# Substitutions at the interface between a minibinder and a helix-turn-helix protein

A binding site that mixes hydrocarbon side chains with charges and exposed backbone poses a problem of desolvation. Covering the nonpolar surface is generally favorable, but each polar group buried along with it loses water and needs a new partner. The target here, a DNA-binding helix-turn-helix protein from Ruminococcus, presents such a site across several helices and loops.

Target sequence: MKNKTNVAAAVGERIRQFRTRQHLSQEELAFASEIHPAYIGKVERGEKCPTIETVSKIANGLKVSIPKLLDIDSNTEVGEEDAFHRIKVAMNGLSPEQMVKIAQIVEEITDFTQEPS

The binder has 66 residues, arranged as two helices joined by a loop.

Starting sequence: SEARRQRLASDIREALGELYTNIKGKERMREEYGLENNPEAEESLREAFKLYFALLESLAKIEAMA

Predicted structure:
Amino acid sequence: MKNKTNVAAAVGERIRQFRTRQHLSQEELAFASEIHPAYIGKVERGEKCPTIETVSKIANGLKVSIPKLLDIDSNTEVGEEDAFHRIKVAMNGLSPEQMVKIAQIVEEITDFTQEPS
Amino acid sequence: SEARRQRLASDIREALGELYTNIKGKERMREEYGLENNPEAEESLREAFKLYFALLESLAKIEAMA
Repeated sequence: MKNKTNVAAAVGERIRQFRTRQHLSQEELAFASEIHPAYIGKVERGEKCPTIETVSKIANGLKVSIPKLLDIDSNTEVGEEDAFHRIKVAMNGLSPEQMVKIAQIVEEITDFTQEPS
Repeated sequence: SEARRQRLASDIREALGELYTNIKGKERMREEYGLENNPEAEESLREAFKLYFALLESLAKIEAMA
């Protein structure tokens, strides 16, 4: 049988949890997501890691944000350095100039959305 | 300021494009090399998804302020 990786299994379990909390069958989620029911089952069991398009479809069918769907970590207070390390991992493969630019954009989003207009 | 909002939205769109290209490269590598038994590669892709869609959500909020 397929060996579960820690990430694929954890993402699949979060999908199952959101689905069952909304009282949806796998077939109902598949319909809402426009995905084949067999594929939903494979993703929930961690047998398939979804593409960005598939993740987007499933999150839409569950009506949850994708960052929340993919947040498999415990609710532990996270320091700024730890958050920055996660952003660096996300950007792995980009040039240093691209990484700096994206980090600056994240900072500006925070400043813009927190300032009273 | 509307000018600041539009510049930020433009910058976010550019970043989304760069992240999307990087994500598609990671997905291609996963498919081609069967990386389901490579937890570091899977974590990198998961974190890239989270960043991309967080920025996309932020863009939608900023554009709604227009």

All structures and binding outcomes described here are predicted by computer rather than measured. Each variant is made from the best design so far and compared with it, beginning with the starting sequence. Substitutions are always in the binder.

## R4→G

With R4→G, the design ranks lower. Near the beginning of helix 1, the arginine lies against target F112 and forms a salt bridge with target E115. Glycine can do neither and tends to destabilize helices, so either effect could be responsible. The variant has no reliable bound structure to distinguish them.

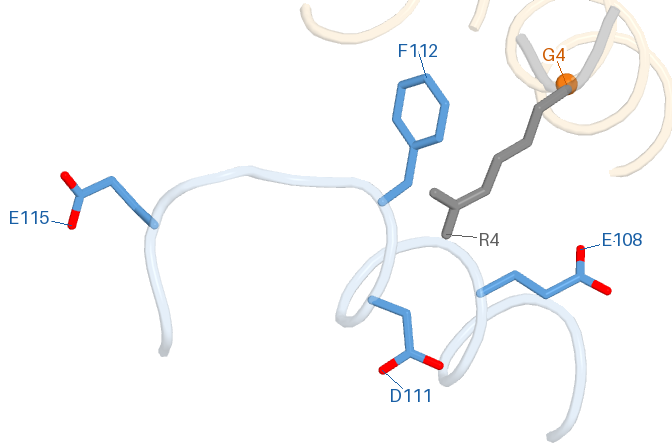
R4→G near target E108, F112 and E115, with the old side chain in gray, the new residue in orange and target residues in blue. Only one of the repeated predictions is pictured each time, with dashes for its possible hydrogen bonds; the text follows the consensus of the predictions, so the two can differ.

## R4→I, E36→Q and F53→V

Computed binding goes down when R4→I, E36→Q and F53→V are combined. Isoleucine cannot keep the salt bridge to target E115, and valine has less reach than the helix 2 phenylalanine that meets target I52 and I66. Binder E36, in the loop, only grazes target T5. The new contacts are uncertain, and the loss cannot be assigned to one substitution.

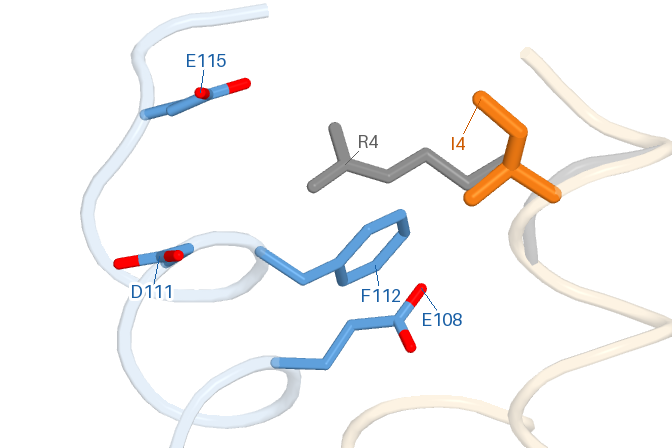
R4→I, superimposed on the earlier design's pose, near target E108, F112 and E115.

## L51→N

L51→N is predicted to be strongly deleterious. The leucine, in helix 2, rests on target A90. Although the variant cannot be placed with confidence, a plausible explanation is that asparagine brings an amide that needs hydrogen bonds into a nonpolar contact.

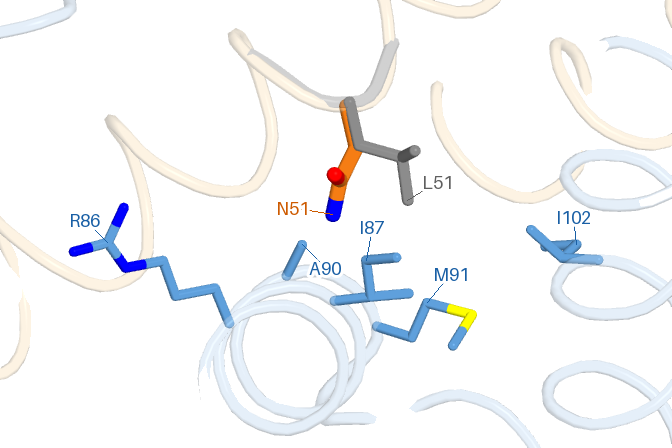
L51→N, overlaid on the earlier design's pose, with target R86, A90 and M91.

## N22→A and K26→R

The pair N22→A and K26→R ranks lower. Both original residues donate or accept hydrogen bonds between helix 1 and the backbone of target N92. Alanine has no side-chain group for this, while arginine keeps the charge of lysine in a different geometry. Weaker anchoring to this loop is possible, but there is no dependable structure to confirm it.

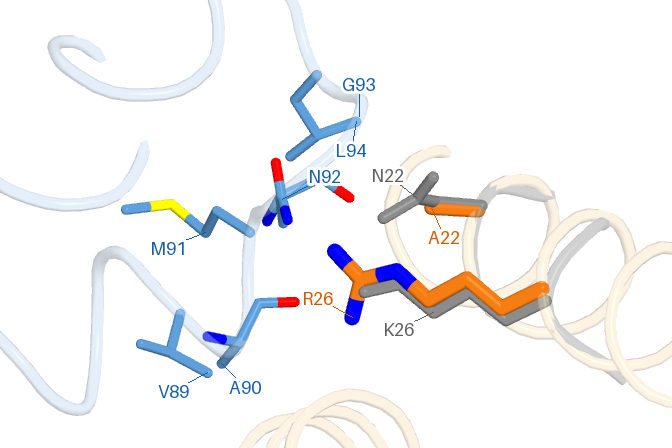
N22→A and K26→R, placed on the earlier design's pose, beside target N92, G93 and L94.

## R5→N, E36→K and F49→Y

The modelled interface deteriorates with R5→N, E36→K and F49→Y. Binder R5 originally touches target F112, and binder F49 sits against target T51, I52 and V55. The variant shortens the first, adds a hydroxyl to the second and reverses a loop charge. Its placement is unresolved, as is the contribution of each change.

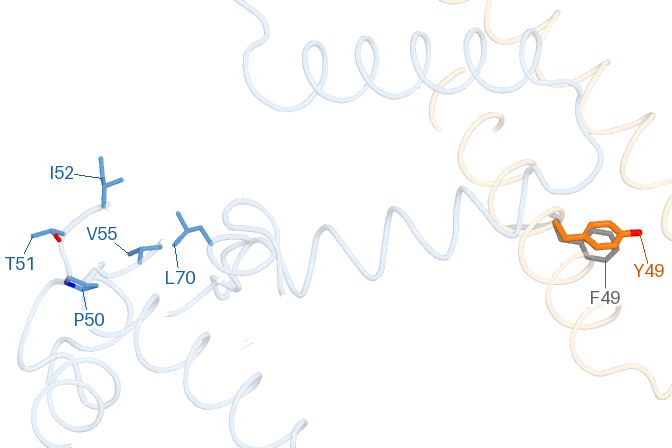
F49→Y with target T51, I52 and V55.

## Y52→F

Y52→F is predicted to be deleterious. The helix 2 tyrosine contacts target I52, and phenylalanine retains the ring while dropping the hydroxyl. That group therefore appears useful, although the original contact does not explain why and the variant yields no trustworthy complex.

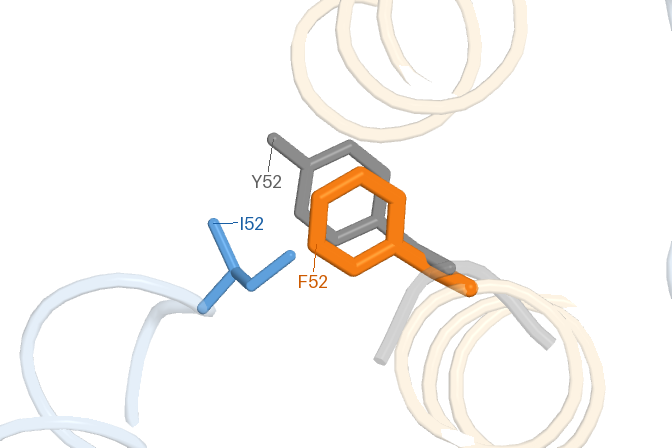
Y52→F beside target I52.

## K26→M

Computed binding goes down with K26→M alone. Methionine approximates the shape of lysine but lacks the amino group that hydrogen-bonds to the backbone of target N92. Its own position is uncertain, yet the result suggests that a long side chain is insufficient here without the polar tip.

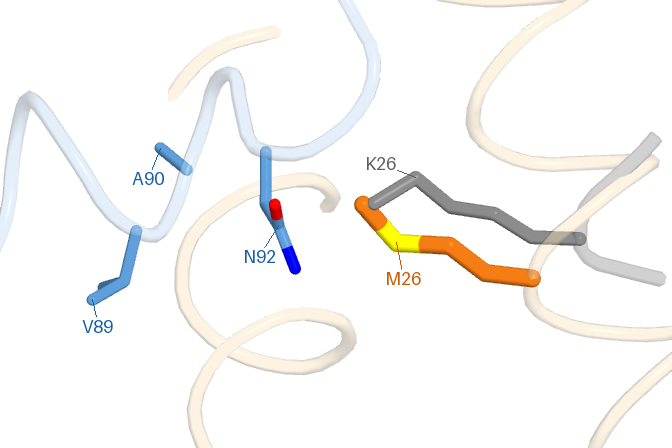
K26→M near target V89, A90 and N92.

## L19→F, E27→D and F49→Y

The variant carrying L19→F, E27→D and F49→Y ranks lower, so the starting design remains in place. Binder L19 meets target I102, while binder E27 lies along target T51 and hydrogen-bonds to the backbone of target I52. A bulkier ring might crowd the first site and a shorter acid might fall short at the second. Without a credible pose, neither effect can be separated from that of the tyrosine.

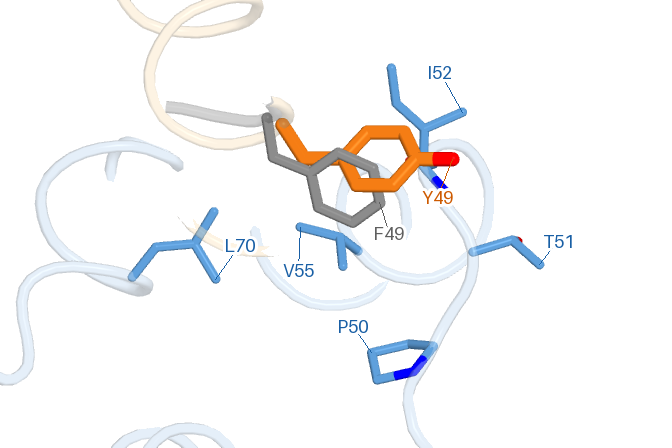
F49→Y, superimposed on the earlier design's pose, with target P50, T51, I52 and V55.

## E43→R and R46→F

With E43→R and R46→F, the modelled interface improves greatly. In helix 2, a glutamate that scarcely reaches target V89 becomes an arginine that contacts target V7 and forms a salt bridge with target D73, despite approaching the like charge of target R86. At position 46, phenylalanine keeps the old contacts with target V7 and I72 and adds V11 and L70.

The pair seems to put positive charge beside an acid and an aromatic ring on a hydrophobic patch, though their individual contributions are unknown. Both substitutions are carried forward.

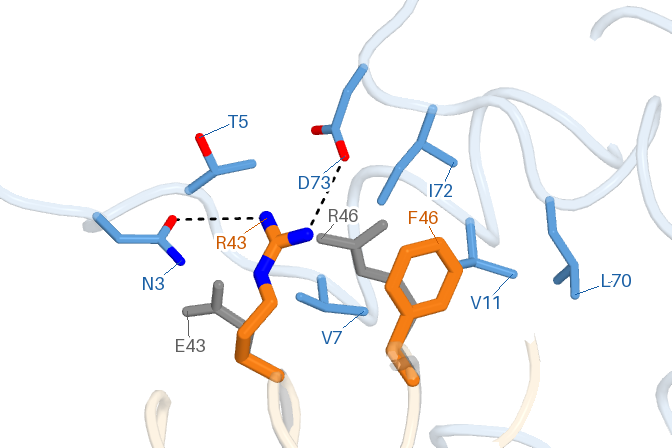
E43→R and R46→F with target V7, V11, L70, I72 and D73.

## I62→W

I62→W ranks lower than the new best design so far. Near the end of helix 2, tryptophan contacts target F112 as isoleucine does, but binder R5 loses its contact with that ring. The larger side chain may disturb the way the two helices share F112.

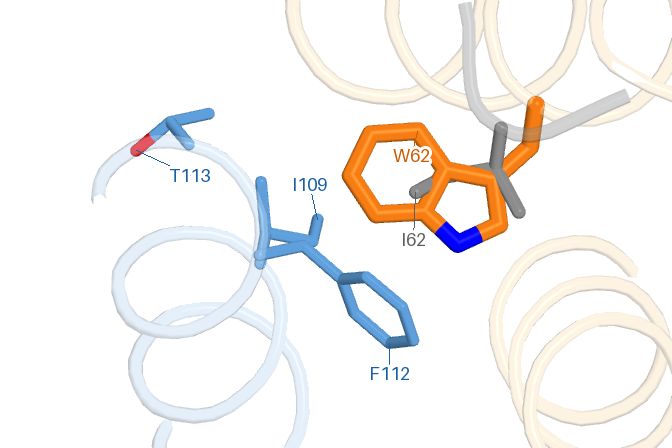
I62→W beside target I109, F112 and T113.

## R5→L, N22→K and I62→Y

Together, R5→L, N22→K and I62→Y are predicted to be deleterious. The new leucine and tyrosine still touch target F112, but binder R4 and L8 no longer do, and R4 loses a salt bridge with target E108. At position 22, the hydrogen bond moves from the backbone of target N92 to that of G93. Crowding around F112 is again plausible, though it is not isolated here.

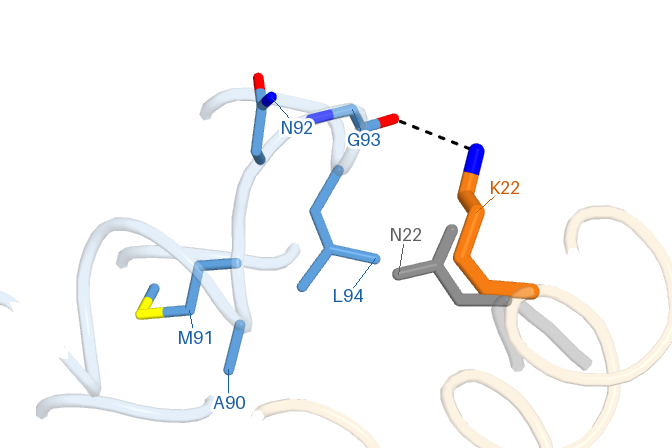
N22→K near target N92, G93 and L94.

## E18→S, N22→L and F49→Y

Computed binding stays about level with E18→S, N22→L and F49→Y, and the set is not retained. Serine gives up a salt bridge with target K101, which pairs with binder D11 instead. Leucine loses the hydrogen bond to target N92 but lies against M91, G93 and L94. Tyrosine preserves the ring's contacts and adds hydrogen bonds to the backbone of target P50 and I52. These gains and losses may cancel.

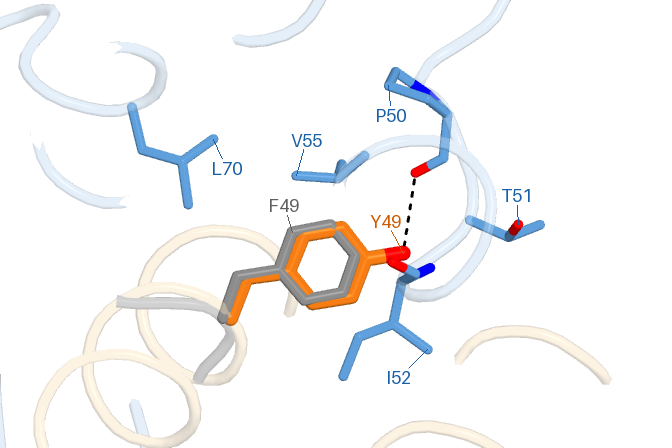
F49→Y among target P50, T51, I52 and V55.

## E18→V, E42→V and A54→Y

The combination of E18→V, E42→V and A54→Y ranks higher. Binder V18 trades the salt bridge with target K101 for packing against L94 and Q98. Binder V42 settles on target V7 and A8, where glutamate only brushes the surface. Binder Y54 reaches target V106 and I109 from a position that has no stable contact as alanine.

Each substitution covers nonpolar surface, which probably accounts for the gain, although none can be credited alone. All three are carried forward.

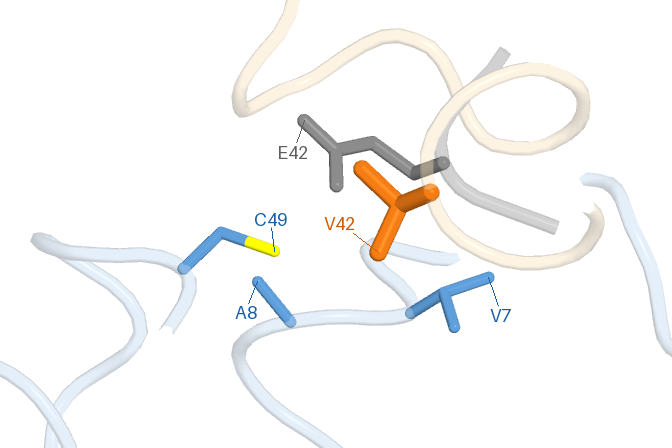
E42→V with target V7, A8 and C49.

## R30→I

Computed binding goes up with R30→I, which joins the best design so far. Late in helix 1, arginine both touches target C49 and hydrogen-bonds to its backbone. Isoleucine keeps only the packing, and binder E36 also loses its hydrogen bond to C49. The contacts alone do not explain the gain, though a compact hydrocarbon may be less costly to bury here than a charge.

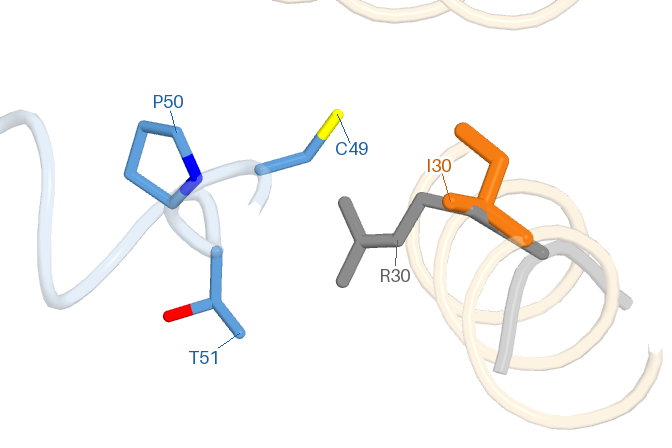
R30→I beside target C49, P50 and T51.

## F46→Y

F46→Y is predicted to be neutral. At this stage the phenylalanine contacts target V7, V11 and P50, whereas tyrosine contacts V11, C49, P50 and L70. Either aromatic ring appears to suit the patch, and phenylalanine is retained.

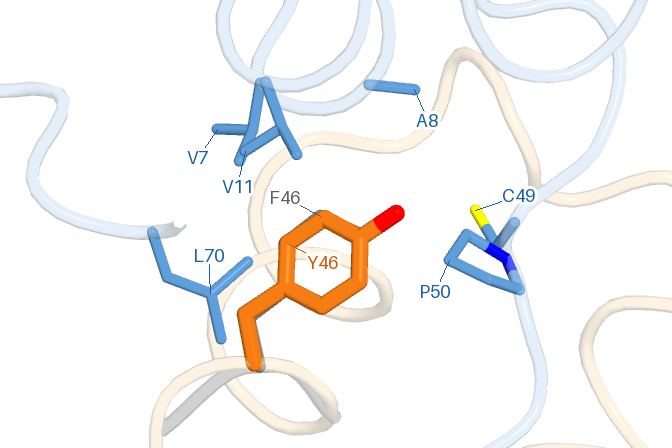
F46→Y with target V7, V11, C49, P50 and L70.

## K26→Y and K50→D

The modelled interface deteriorates sharply with K26→Y and K50→D. The lysines hydrogen-bond to the backbone of target N92 and L70, respectively, and their replacements make only glancing contact. Binder N22 and S44 also lose their hydrogen bonds to the target backbone, and binder L19 leaves target I102. Any relief of repulsion between binder K50 and target R86 is apparently outweighed by this wider loosening.

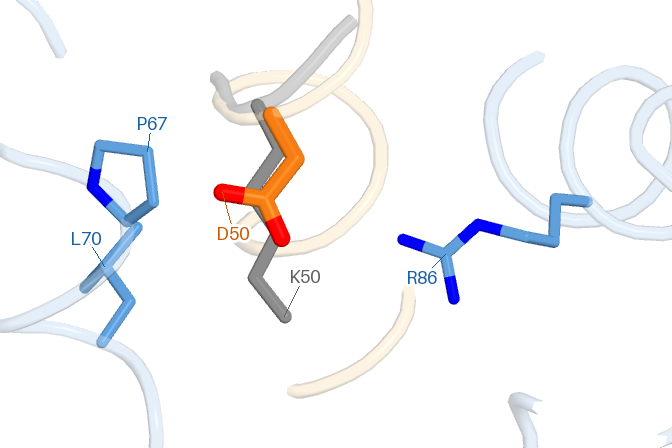
K50→D near target P67, L70 and R86.

## V18→S and E36→L

With V18→S and E36→L, the design ranks about the same, and neither is kept. Serine largely withdraws from target L94 and Q98. In the loop, leucine maintains the contacts with target E47, K48 and C49 and adds A8. Both positions may be tolerant, or a gain at one may offset a loss at the other.

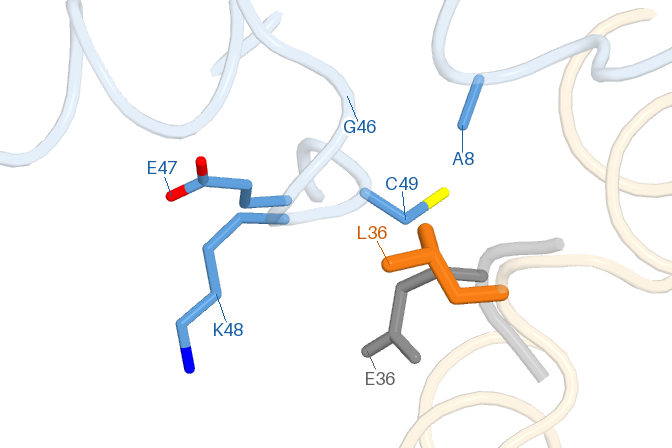
E36→L beside target A8, E47, K48 and C49.

## N22→V, E36→Y and F49→N

Computed binding goes down steeply with N22→V, E36→Y and F49→N. Binder F49 spans target P50, T51, I52, V55 and L70, of which asparagine retains only I52. Valine loses the hydrogen bond to target N92, and the loop tyrosine hardly engages the target. Removing the ring from its hydrophobic seat is a likely contributor, particularly since the N92 bond is also absent from the neutral variant containing N22→L.

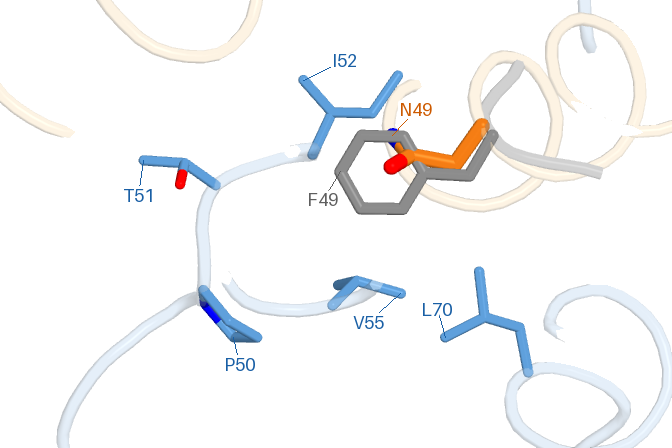
F49→N with target P50, T51, I52, V55 and L70.

## E47→Q

The modelled interface is essentially unchanged in quality by E47→Q. In helix 2, glutamine removes a negative charge close to target D73 and still contacts target R86 and A90, though no longer V89. Relieving that apparent repulsion brings no net predicted benefit, so the glutamate stays.

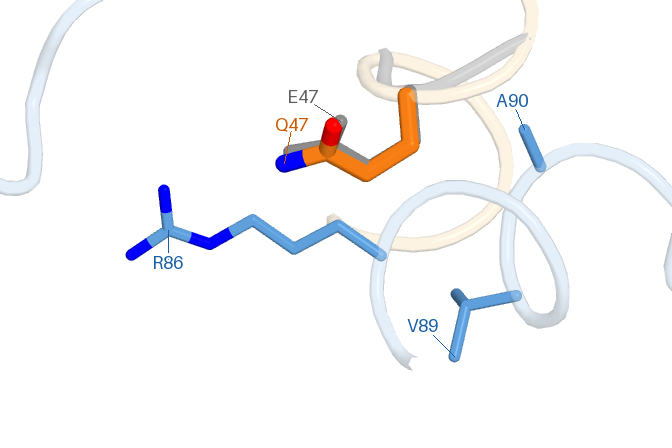
Binder E47→Q near target R86, V89 and A90.

## The resulting design and the target's preferences

The best design overall is the one obtained with R30→I. It carries E18→V, R30→I, E42→V, E43→R, R46→F and A54→Y, and it ranks far higher than the start, with a confidently predicted interface.

Final sequence: SEARRQRLASDIREALGVLYTNIKGKERMIEEYGLENNPEAVRSLFEAFKLYFYLLESLAKIEAMA

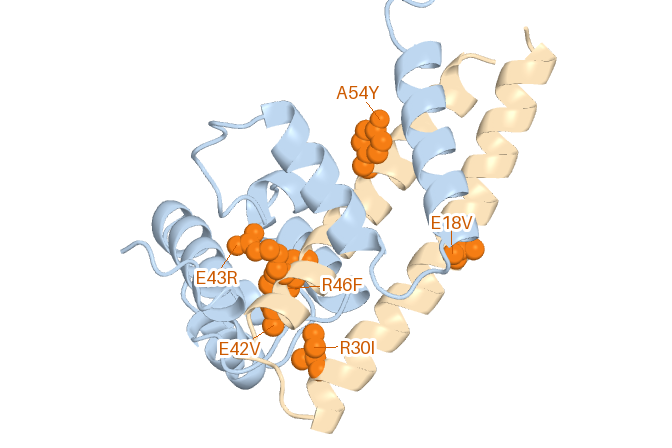
The final complex, with the target in pale blue, the binder in pale orange and side chains that differ from the start as orange spheres.

The predictions favor a broad hydrophobic face on helix 2. This includes an aromatic ring at binder position 46 against target V7 and V11, another at 49 against target I52 and V55, leucine at 51 over target A90, and tyrosine rather than phenylalanine at 52. Binder F53 continues this face toward target I66. Extending the nonpolar coverage is also favored, through isoleucine at 30 and, as a group, valines at 18 and 42 with tyrosine at 54.

Polar side chains are favored where they have a definite partner. Binder K26 and N22 meet the backbone of target N92, binder K50 meets that of target L70, and binder R43 pairs with target D73. Of these, only K26 is tested alone. At the far end of the helices, the predictions prefer to keep binder R4 and I62 around target F112.

The predictions argue against small polar residues at binder positions 49 and 51, bulky aromatics at 62, and replacing the lysines that reach the target backbone. They leave more freedom for tyrosine at 46 and glutamine at 47, both of which preserve much of the original packing.